Side-chain edits in a minibinder against a bacterial glyoxalase-family protein

The target was a bacterial glyoxalase/fosfomycin resistance/dioxygenase domain-containing protein: MFIVSLPIEDRSRSHAFYRSLGLRPVGPLAEDGLPEPLQFDLSEGARLMLVPKGGFGWVTGNRPVAPHGTSECLLGLSAPSEDALDDLVHRAQQAGAELVMKPAHRPWGYTAVVADPDDHAWMITVVPQNGAGSSSAS

The starting design was a minibinder of 92 residues: PPRLKLTPRYRRILKIVAKKFNAKGLKADPNNVQLLQDMVEYGVEMMKDLGTYDEDASDEELAESVFWIVGMNRGSDDPRMKKVWAALLGKN

The predicted pose of the binder on its target:
């Protein structure tokens, strides 16, 4: 299994955000009906794990969490059409994303970049139907 | 939810978990069986979900895994982890 672990401030906020992107929550549920730890399915054999910022250093040898406005990686999502991408970007913004790169035609396709509420960057790219990617938004 | 059955093996694991947290300067009372059981249940649930639970692991290996999993989730707003970490930090 491939796991991407991202540090977060607020479990409920991150849950609402990634649900708005169409990602499916996975793992054992806590009493409040949310996965604990908070996890989403990305693709077959891949998971997004959302780790409390206060615990992230426990497993990284006390490496500091990157400040807001910085990015070490750019995670990818695909959308099946330009209209689906525009709708996904709108839902992301309503759920608290910052629009980093507006939807536009670029040499690598119709793309946008959003930052989640903890400033983790996601590139959304149109991959026509039956396209391959790490995860598709519904 | 069903509690983890406290076999003699798991009672040993609870003590090892307490020792590991105390070695880090935290306040894991070895007589607070319910708190330590909550930690071990949390860790075992996560390991089973990830497919990494090994029933043949040594007591030390299982306790080490629980220690890292509970540590990694410091600051979770889950009520169980909030209660665990309040106790470990001496805020009860």

The site on the target combined nonpolar and charged surfaces. Trp58 and Val59 on a helix, Met49 and Val51 on a strand, and Pro28 and Pro37 in loops offered nonpolar packing. Asp10, Asp32 and Glu36 supplied negative charge, and Arg11 and Arg47 positive charge. The binder met this site mainly with its second and third helices and the loop after the third. All structures and binding effects described here came from computation rather than measurement.

1. F67E gave a better predicted binder than the start and became the running best. Phe67, in the binder's third helix, had rested against target Trp58. Glutamate kept that contact and added hydrogen bonds to Trp58, including one through the backbone. Binder Glu45 also reached target Pro28, while binder Trp68 left Trp58. Tryptophan has a polar NH as well as a broad ring, so a partner able to both pack and hydrogen-bond may have helped in this setting.

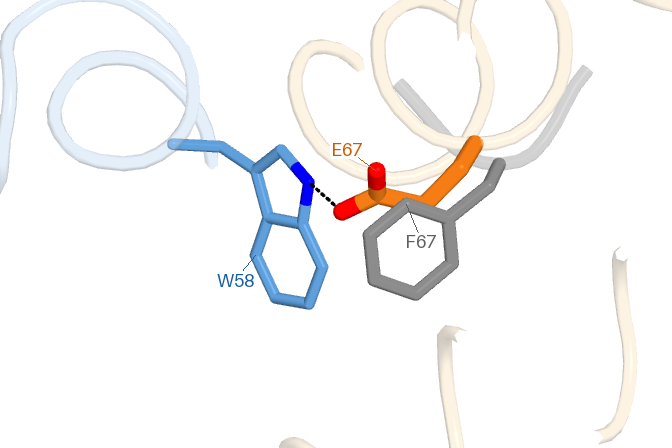
F67E beside target Trp58, with the old side chain in gray, the new one in orange and the target in blue. Only one of the repeated predictions is pictured each time, with dashes for its possible hydrogen bonds; some don't hold up in repeat predictions, and the text doesn't count them.

2. S76T+D77V was a far poorer predicted binder than the running best and was set aside. In the binder's loop, Ser76 had hydrogen-bonded to target Glu36, and Asp77 had formed a salt bridge with target Arg11. The mutant could not be placed reliably on the target, so its new contacts were unknown. Valine cannot form a salt bridge, which was a plausible cost, although branching at position 76 may also have mattered.

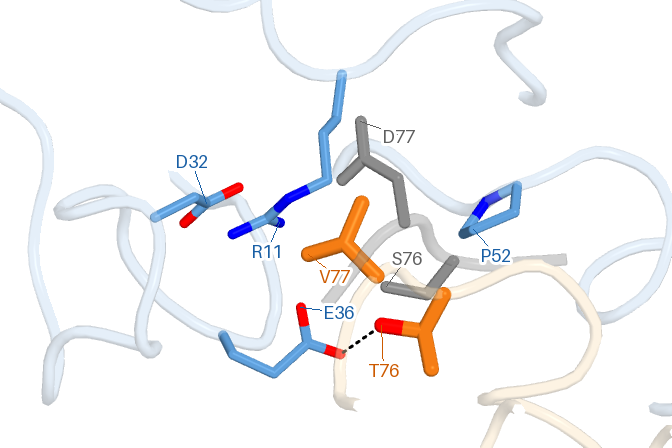
S76T and D77V with target Arg11, Asp32, Glu36 and Pro52.

3. L26E+Y42E also produced a far poorer predicted binder, and neither edit was kept. Leu26, in a binder loop, had touched target Trp58, while Tyr42 in the second helix had packed against and hydrogen-bonded to target Glu36. No dependable model of the complex emerged. A new carboxylate facing Glu36 could have been repelled, but that effect could not be separated from replacing the leucine with a charge.

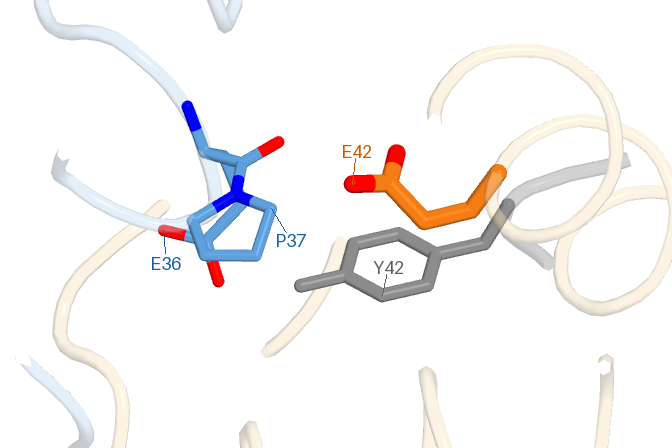
Y42E near target Glu36 and Pro37.

4. With D49I+G75H, the design became a much poorer predicted binder, leaving the running best unchanged. Asp49 in the binder's second helix had lain against target Pro28, hydrogen-bonded to Gln39 and paired with Arg47. Binder Gly75, in the loop, had only grazed target Pro52. The mutant's binding position was uncertain. Isoleucine could supply neither polar interaction of the aspartate, and histidine may have restricted a loop that glycine left flexible.

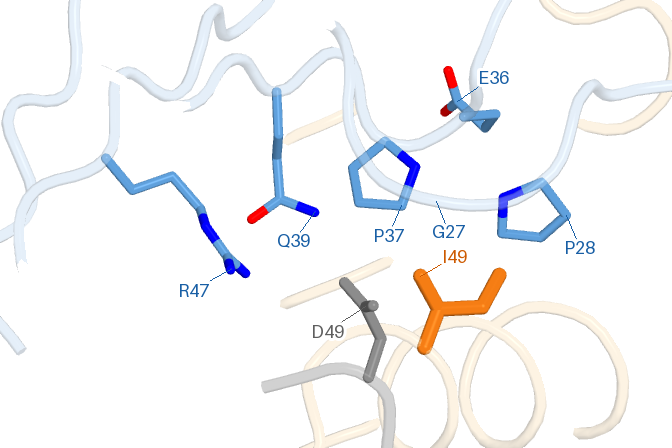
D49I among target Gly27, Pro28, Glu36, Pro37, Gln39 and Arg47.

5. M46T+W68I made a better predicted binder, and both edits joined F67E in the running best. In the binder's second helix, Met46 had touched target Pro37 and Met49, whereas threonine touched only Pro37. In the third helix, Trp68 had packed against target Val59, whereas isoleucine merely brushed Trp58 and Val59. Binder Tyr42 and Asn73 gained contact with Pro37, and binder Glu45 lost target Pro28. The smaller side chains may have let their neighbors settle closer, though the contacts did not clearly explain the gain.

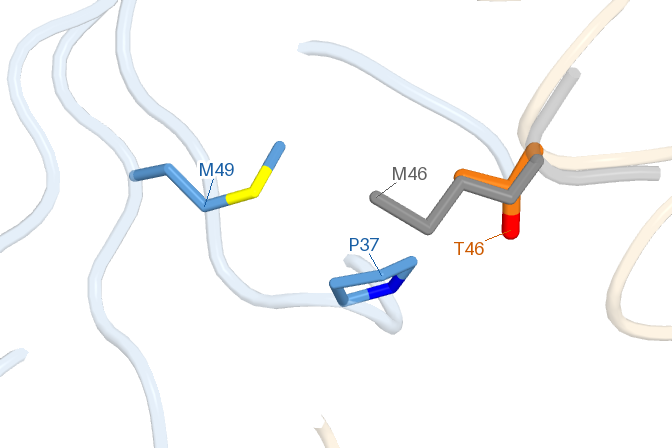
M46T beside target Pro37 and Met49.

6. L26P+E67M was dropped as a far poorer predicted binder. Binder Leu26 and Glu67 had both contacted target Trp58, and the mutant had no trustworthy placement. Methionine lacks the carboxylate that let glutamate accept hydrogen bonds, and proline could have distorted the loop at position 26. Either change might have been responsible.

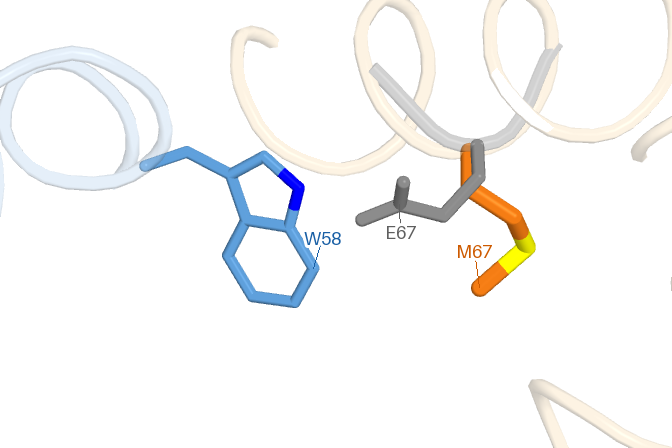
E67M beside target Trp58, with the mutant laid onto the earlier design's pose.

7. D49N+N73D yielded a much poorer predicted binder and was not kept. Binder Asp49 had engaged target Gly27, Pro28, Gln39 and Arg47, and Asn73 in the binder's third helix had touched target Pro37. The modelled complex was too uncertain to read. Asparagine preserves the shape of aspartate but removes its charge, which suggested that the Arg47 salt bridge mattered. The added charge at position 73 remained another possible cause.

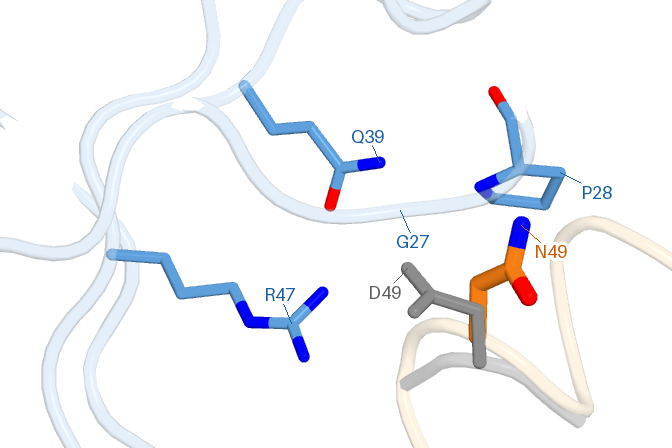
D49N, overlaid on the earlier design's pose, with target Gly27, Pro28, Gln39 and Arg47.

8. D49T+M72Q was likewise a far poorer predicted binder, so the running best stood. The edits removed the binder's acid opposite target Arg47 and put a polar amide where Met72, in its third helix, had met target Val59. Again no reliable arrangement was found. Isoleucine, asparagine and threonine at position 49 had now all accompanied large losses. This pointed to a need for the negative charge, although each had come with a second edit.

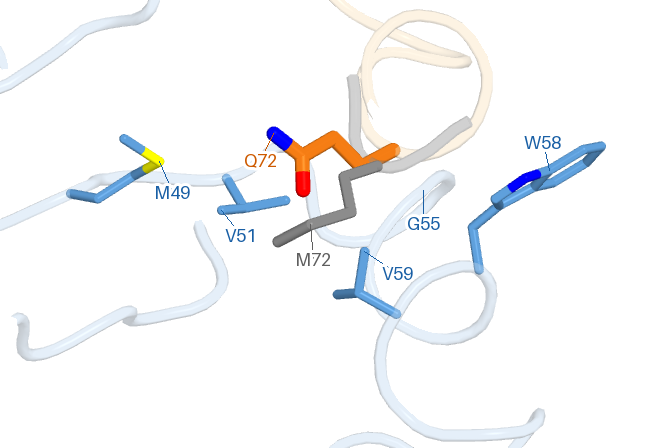
M72Q with target Met49, Val51, Gly55, Trp58 and Val59.

9. M72L+D78S became the running best as a better predicted binder. Leucine kept the contact that binder Met72 had made with target Val59. Asp78 in the binder's loop had sat close to the like charge of target Glu36, and serine replaced that pairing with a hydrogen bond. Relief of repulsion was a plausible explanation, though the edits were not tested apart. Binder Asn73, Pro79 and Arg80 gained contacts with target Glu36, Asp32 and Glu31, respectively. Meanwhile binder Tyr42 and Thr46 left target Pro37, and binder Asp49 lost its hydrogen bond to target Gln39.

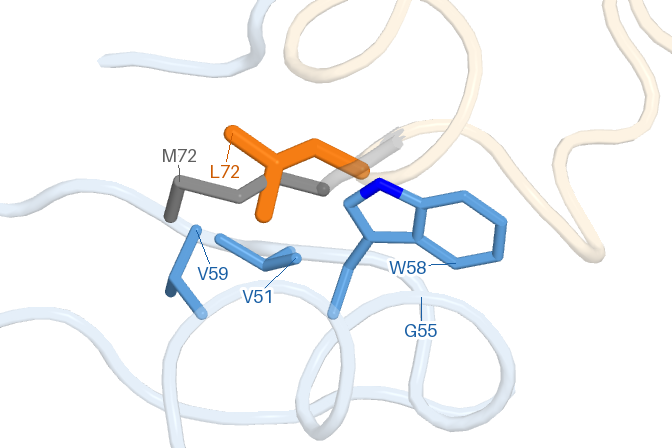
M72L with target Val51, Gly55, Trp58 and Val59.

10. Y42V+L72M gave a better predicted binder and was carried forward, restoring methionine at position 72. Binder Met72 reached target Pro37, Val51 and Val59, where leucine had reached only Val59. Binder Val42 gave up the tyrosine's hydrogen bond and scarcely met target Glu36. Along the binder's second helix, Glu45, Thr46 and Asp49 regained their interactions with target Pro28, Pro37 and Gln39, respectively. At target Trp58, the packing of binder Leu26 and the hydrogen bonds of binder Glu67 disappeared. Broader packing elsewhere may have outweighed these losses, but neither edit could be credited alone.

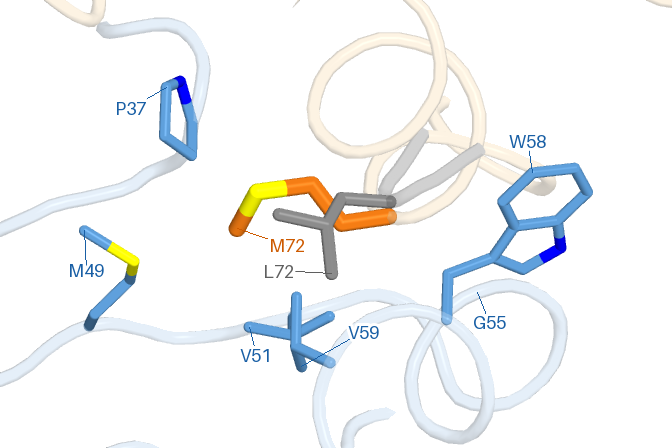
L72M among target Pro37, Met49, Val51, Gly55, Trp58 and Val59.

11. E67H+M81Y was a poorer predicted binder and was not adopted. Binder His67 kept the packing against target Trp58 and added a hydrogen bond. Tyr81, in the binder's fourth helix, touched target Glu36 as methionine had. Binder Leu26 and Leu50 gained contacts too, but the second-helix interactions regained in mutant 10 were lost again. That trade may have been unfavorable, and an added hydrogen bond was no guarantee of a better prediction.

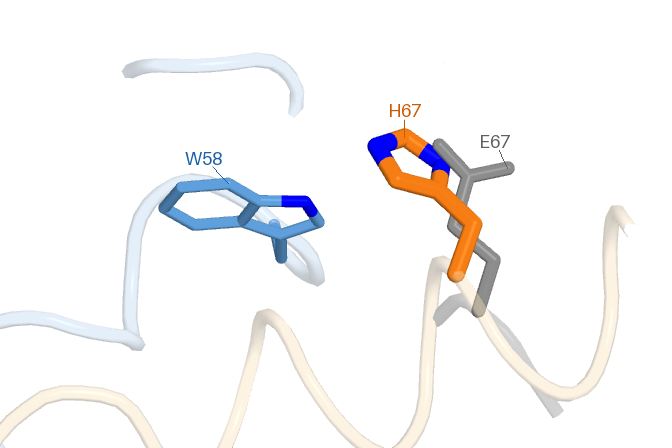
E67H next to target Trp58.

12. L50Q+G71N resulted in a poorer predicted binder, and the running best stayed. Leu50 in the binder's second helix had packed against target Met49, whereas glutamine only skimmed Met49 and Gln39. Gly71 in the third helix had made little contact, and asparagine there both touched and hydrogen-bonded to target Trp58. However, binder Phe21 and Lys24 lost Trp58, and binder Glu45 lost target Pro28. A side chain at position 71 may have displaced other partners of the tryptophan, adding to the loss of nonpolar contact at position 50.

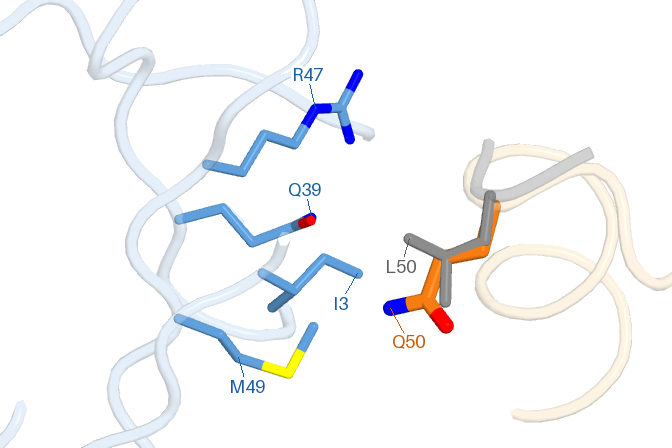
L50Q with target Ile3, Gln39, Arg47 and Met49.

13. G71F+M81R made a far poorer predicted binder and was discarded. Locally the changes looked useful: binder Phe71 packed against target Trp58, and binder Arg81 added a salt bridge to the contact methionine had made with target Glu36. Yet binder Phe21 again lost Trp58, while binder Glu45 and Met72 came away from target Pro28 and Pro37. Bulk in place of glycine could have pushed the surfaces apart, although the arginine's share was unknown.

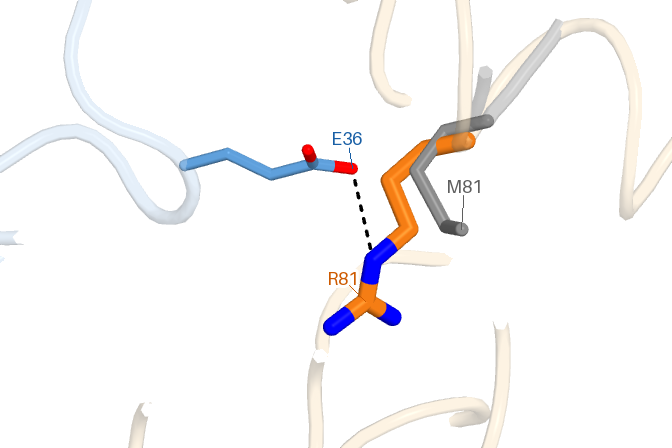
M81R beside target Glu36.

14. G71F+G75M, a much poorer predicted binder, was also left behind. Both binder glycines had made only glancing contact. Their replacements reached target Trp58 and Gly54, respectively, and binder Ser78 gained target Arg11. In exchange, binder Phe21 lost Trp58, binder Arg74 lost its backbone hydrogen bond to target Gly55, and binder Ser76 lost its bond to target Glu36. Every replacement of Gly71 had coincided with Phe21 leaving Trp58, suggesting that there was little spare room at that position.

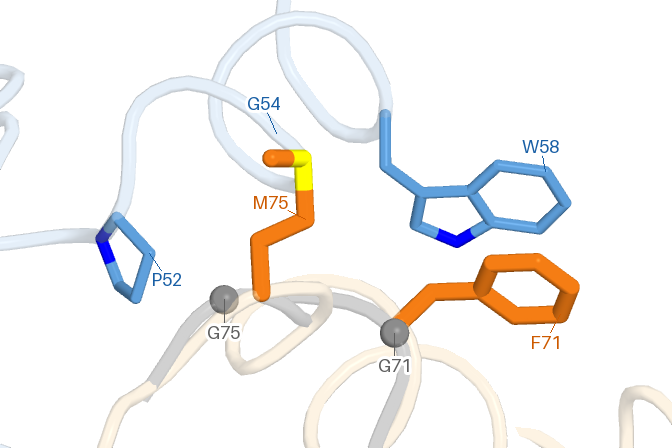
G71F and G75M with target Pro52, Gly54 and Trp58.

15. F21W+D77N led to a poorer predicted binder and was not retained. Tryptophan in the binder's first helix touched target Trp58 just as Phe21 had. Binder Asp77 had formed a salt bridge with target Arg11 and hydrogen bonds with the side chain and backbone of Ser12, but asparagine hardly reached either residue. Binder Lys24 also lost Trp58, and binder Ser76 lost its bond to target Glu36. The aspartate's interactions appeared to be worth its closeness to the target's acidic Asp10 and Asp32, though F21W may have contributed to the decline.

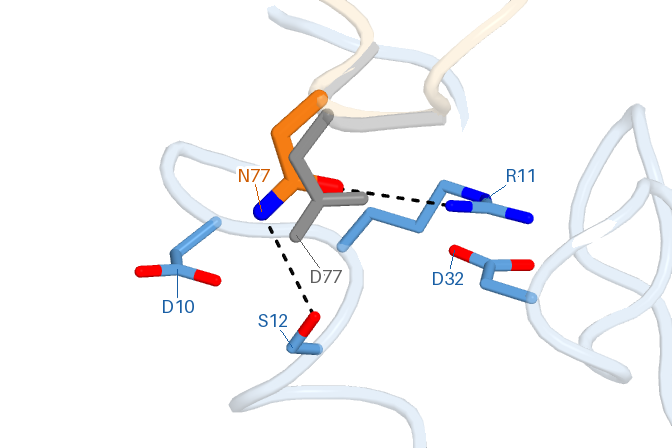
D77N with target Asp10, Arg11, Ser12 and Asp32.

16. E67D+S76F was a far poorer predicted binder, so neither edit went forward. Binder Asp67 added hydrogen bonds to its packing on target Trp58, and binder Leu26 returned to that ring. Binder Phe76 exchanged the serine's hydrogen bond to target Glu36 for contacts with Arg11, Pro37 and Pro52. Its neighbor Asp77 lost its bonds to target Ser12, and binder Met72 lost Pro37. The large ring may have unseated the loop, consistent with the earlier loss when threonine occupied position 76, although neither substitution was tested alone.

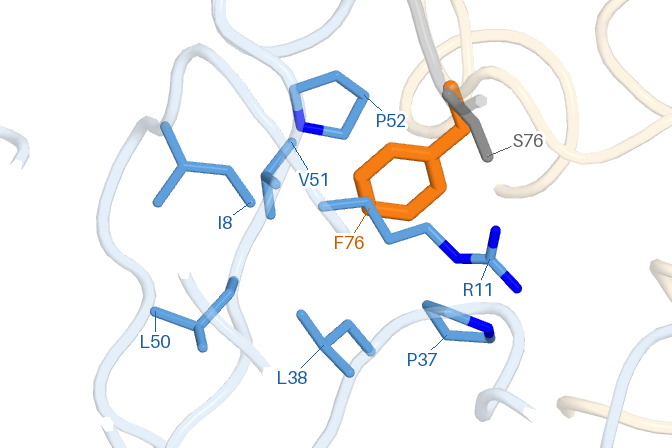
S76F among target Ile8, Arg11, Pro37, Leu38, Leu50, Val51 and Pro52.

17. With L50F+R74M, the design was a poorer predicted binder, and the running best held. Binder Phe50 still touched target Met49. Binder Met74 kept both the packing against target Gly54 and the hydrogen bond to Gly55, which joined the two backbones and needed no arginine side chain. The only contact lost was the hydrogen bond from binder Ser76 to target Glu36, so the contacts explained little of this result.

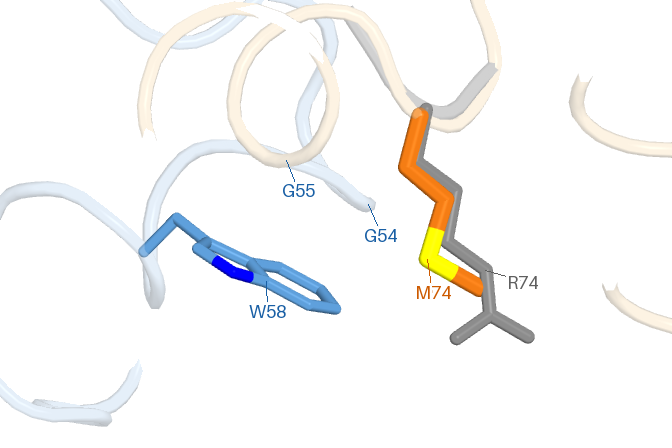
R74M near target Gly54, Gly55 and Trp58.

18. T46V+D77T gave a poorer predicted binder and was set aside. Binder Val46 touched target Pro37 as threonine had, but binder Thr77 only grazed target Arg11, without the aspartate's salt bridge or its bonds to Ser12. Binder Glu67 gained a backbone hydrogen bond to target Trp58, while binder Asp49 lost its bond to target Gln39 and binder Met72 left Pro37. Valine, asparagine and threonine at position 77 had all appeared in poorer mutants, supporting a role for the carboxylate without isolating it.

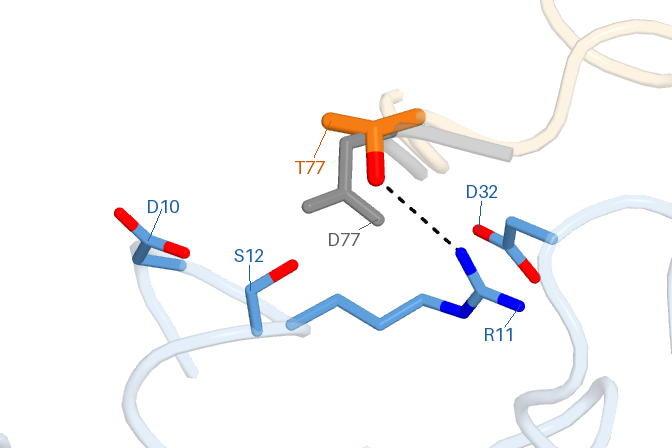
D77T with target Asp10, Arg11, Ser12 and Asp32.

The best design overall was mutant 10, a far better predicted binder than the start. It carried Y42V+M46T+F67E+W68I+D78S, with position 72 back at methionine, and its interface was modelled with confidence.

Its sequence was: PPRLKLTPRYRRILKIVAKKFNAKGLKADPNNVQLLQDMVEVGVETMKDLGTYDEDASDEELAESVEIIVGMNRGSDSPRMKKVWAALLGKN

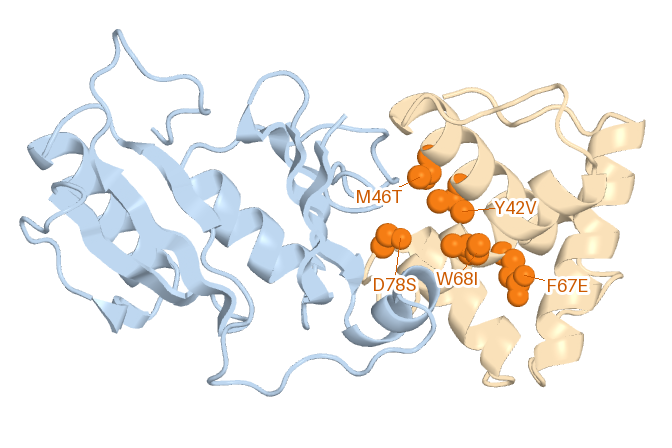
The whole final complex, with the target in pale blue, the binder in pale orange and the side chains that differ from the start as orange spheres.

Taken together, the predictions favored a binder with aspartates at positions 49 and 77, facing target Arg47 and Arg11. Near target Glu36 they favored small, neutral hydrogen-bonding side chains, as in binder Ser76 and Ser78, with binder Arg80 supplying an opposite charge. Nonpolar packing came from a flexible methionine at binder position 72, spanning target Pro37, Val51 and Val59, and from binder Leu50 against target Met49. Binder Phe21, Lys24 and Glu67 gathered around target Trp58, and the backbone of binder Arg74 bonded to target Gly55. Smaller side chains at binder positions 42, 46 and 68 accompanied gains.

The predictions disfavored mutants that neutralized either aspartate, placed an acid beside target Glu36, made binder position 50 or 72 polar, or added bulk at binder Gly71, Gly75 or Ser76. Because most edits came in pairs, these preferences were inferences from the whole series. New contacts at an edited position often came at the expense of existing ones, so the predictions favored side chains that fitted the interface as a whole.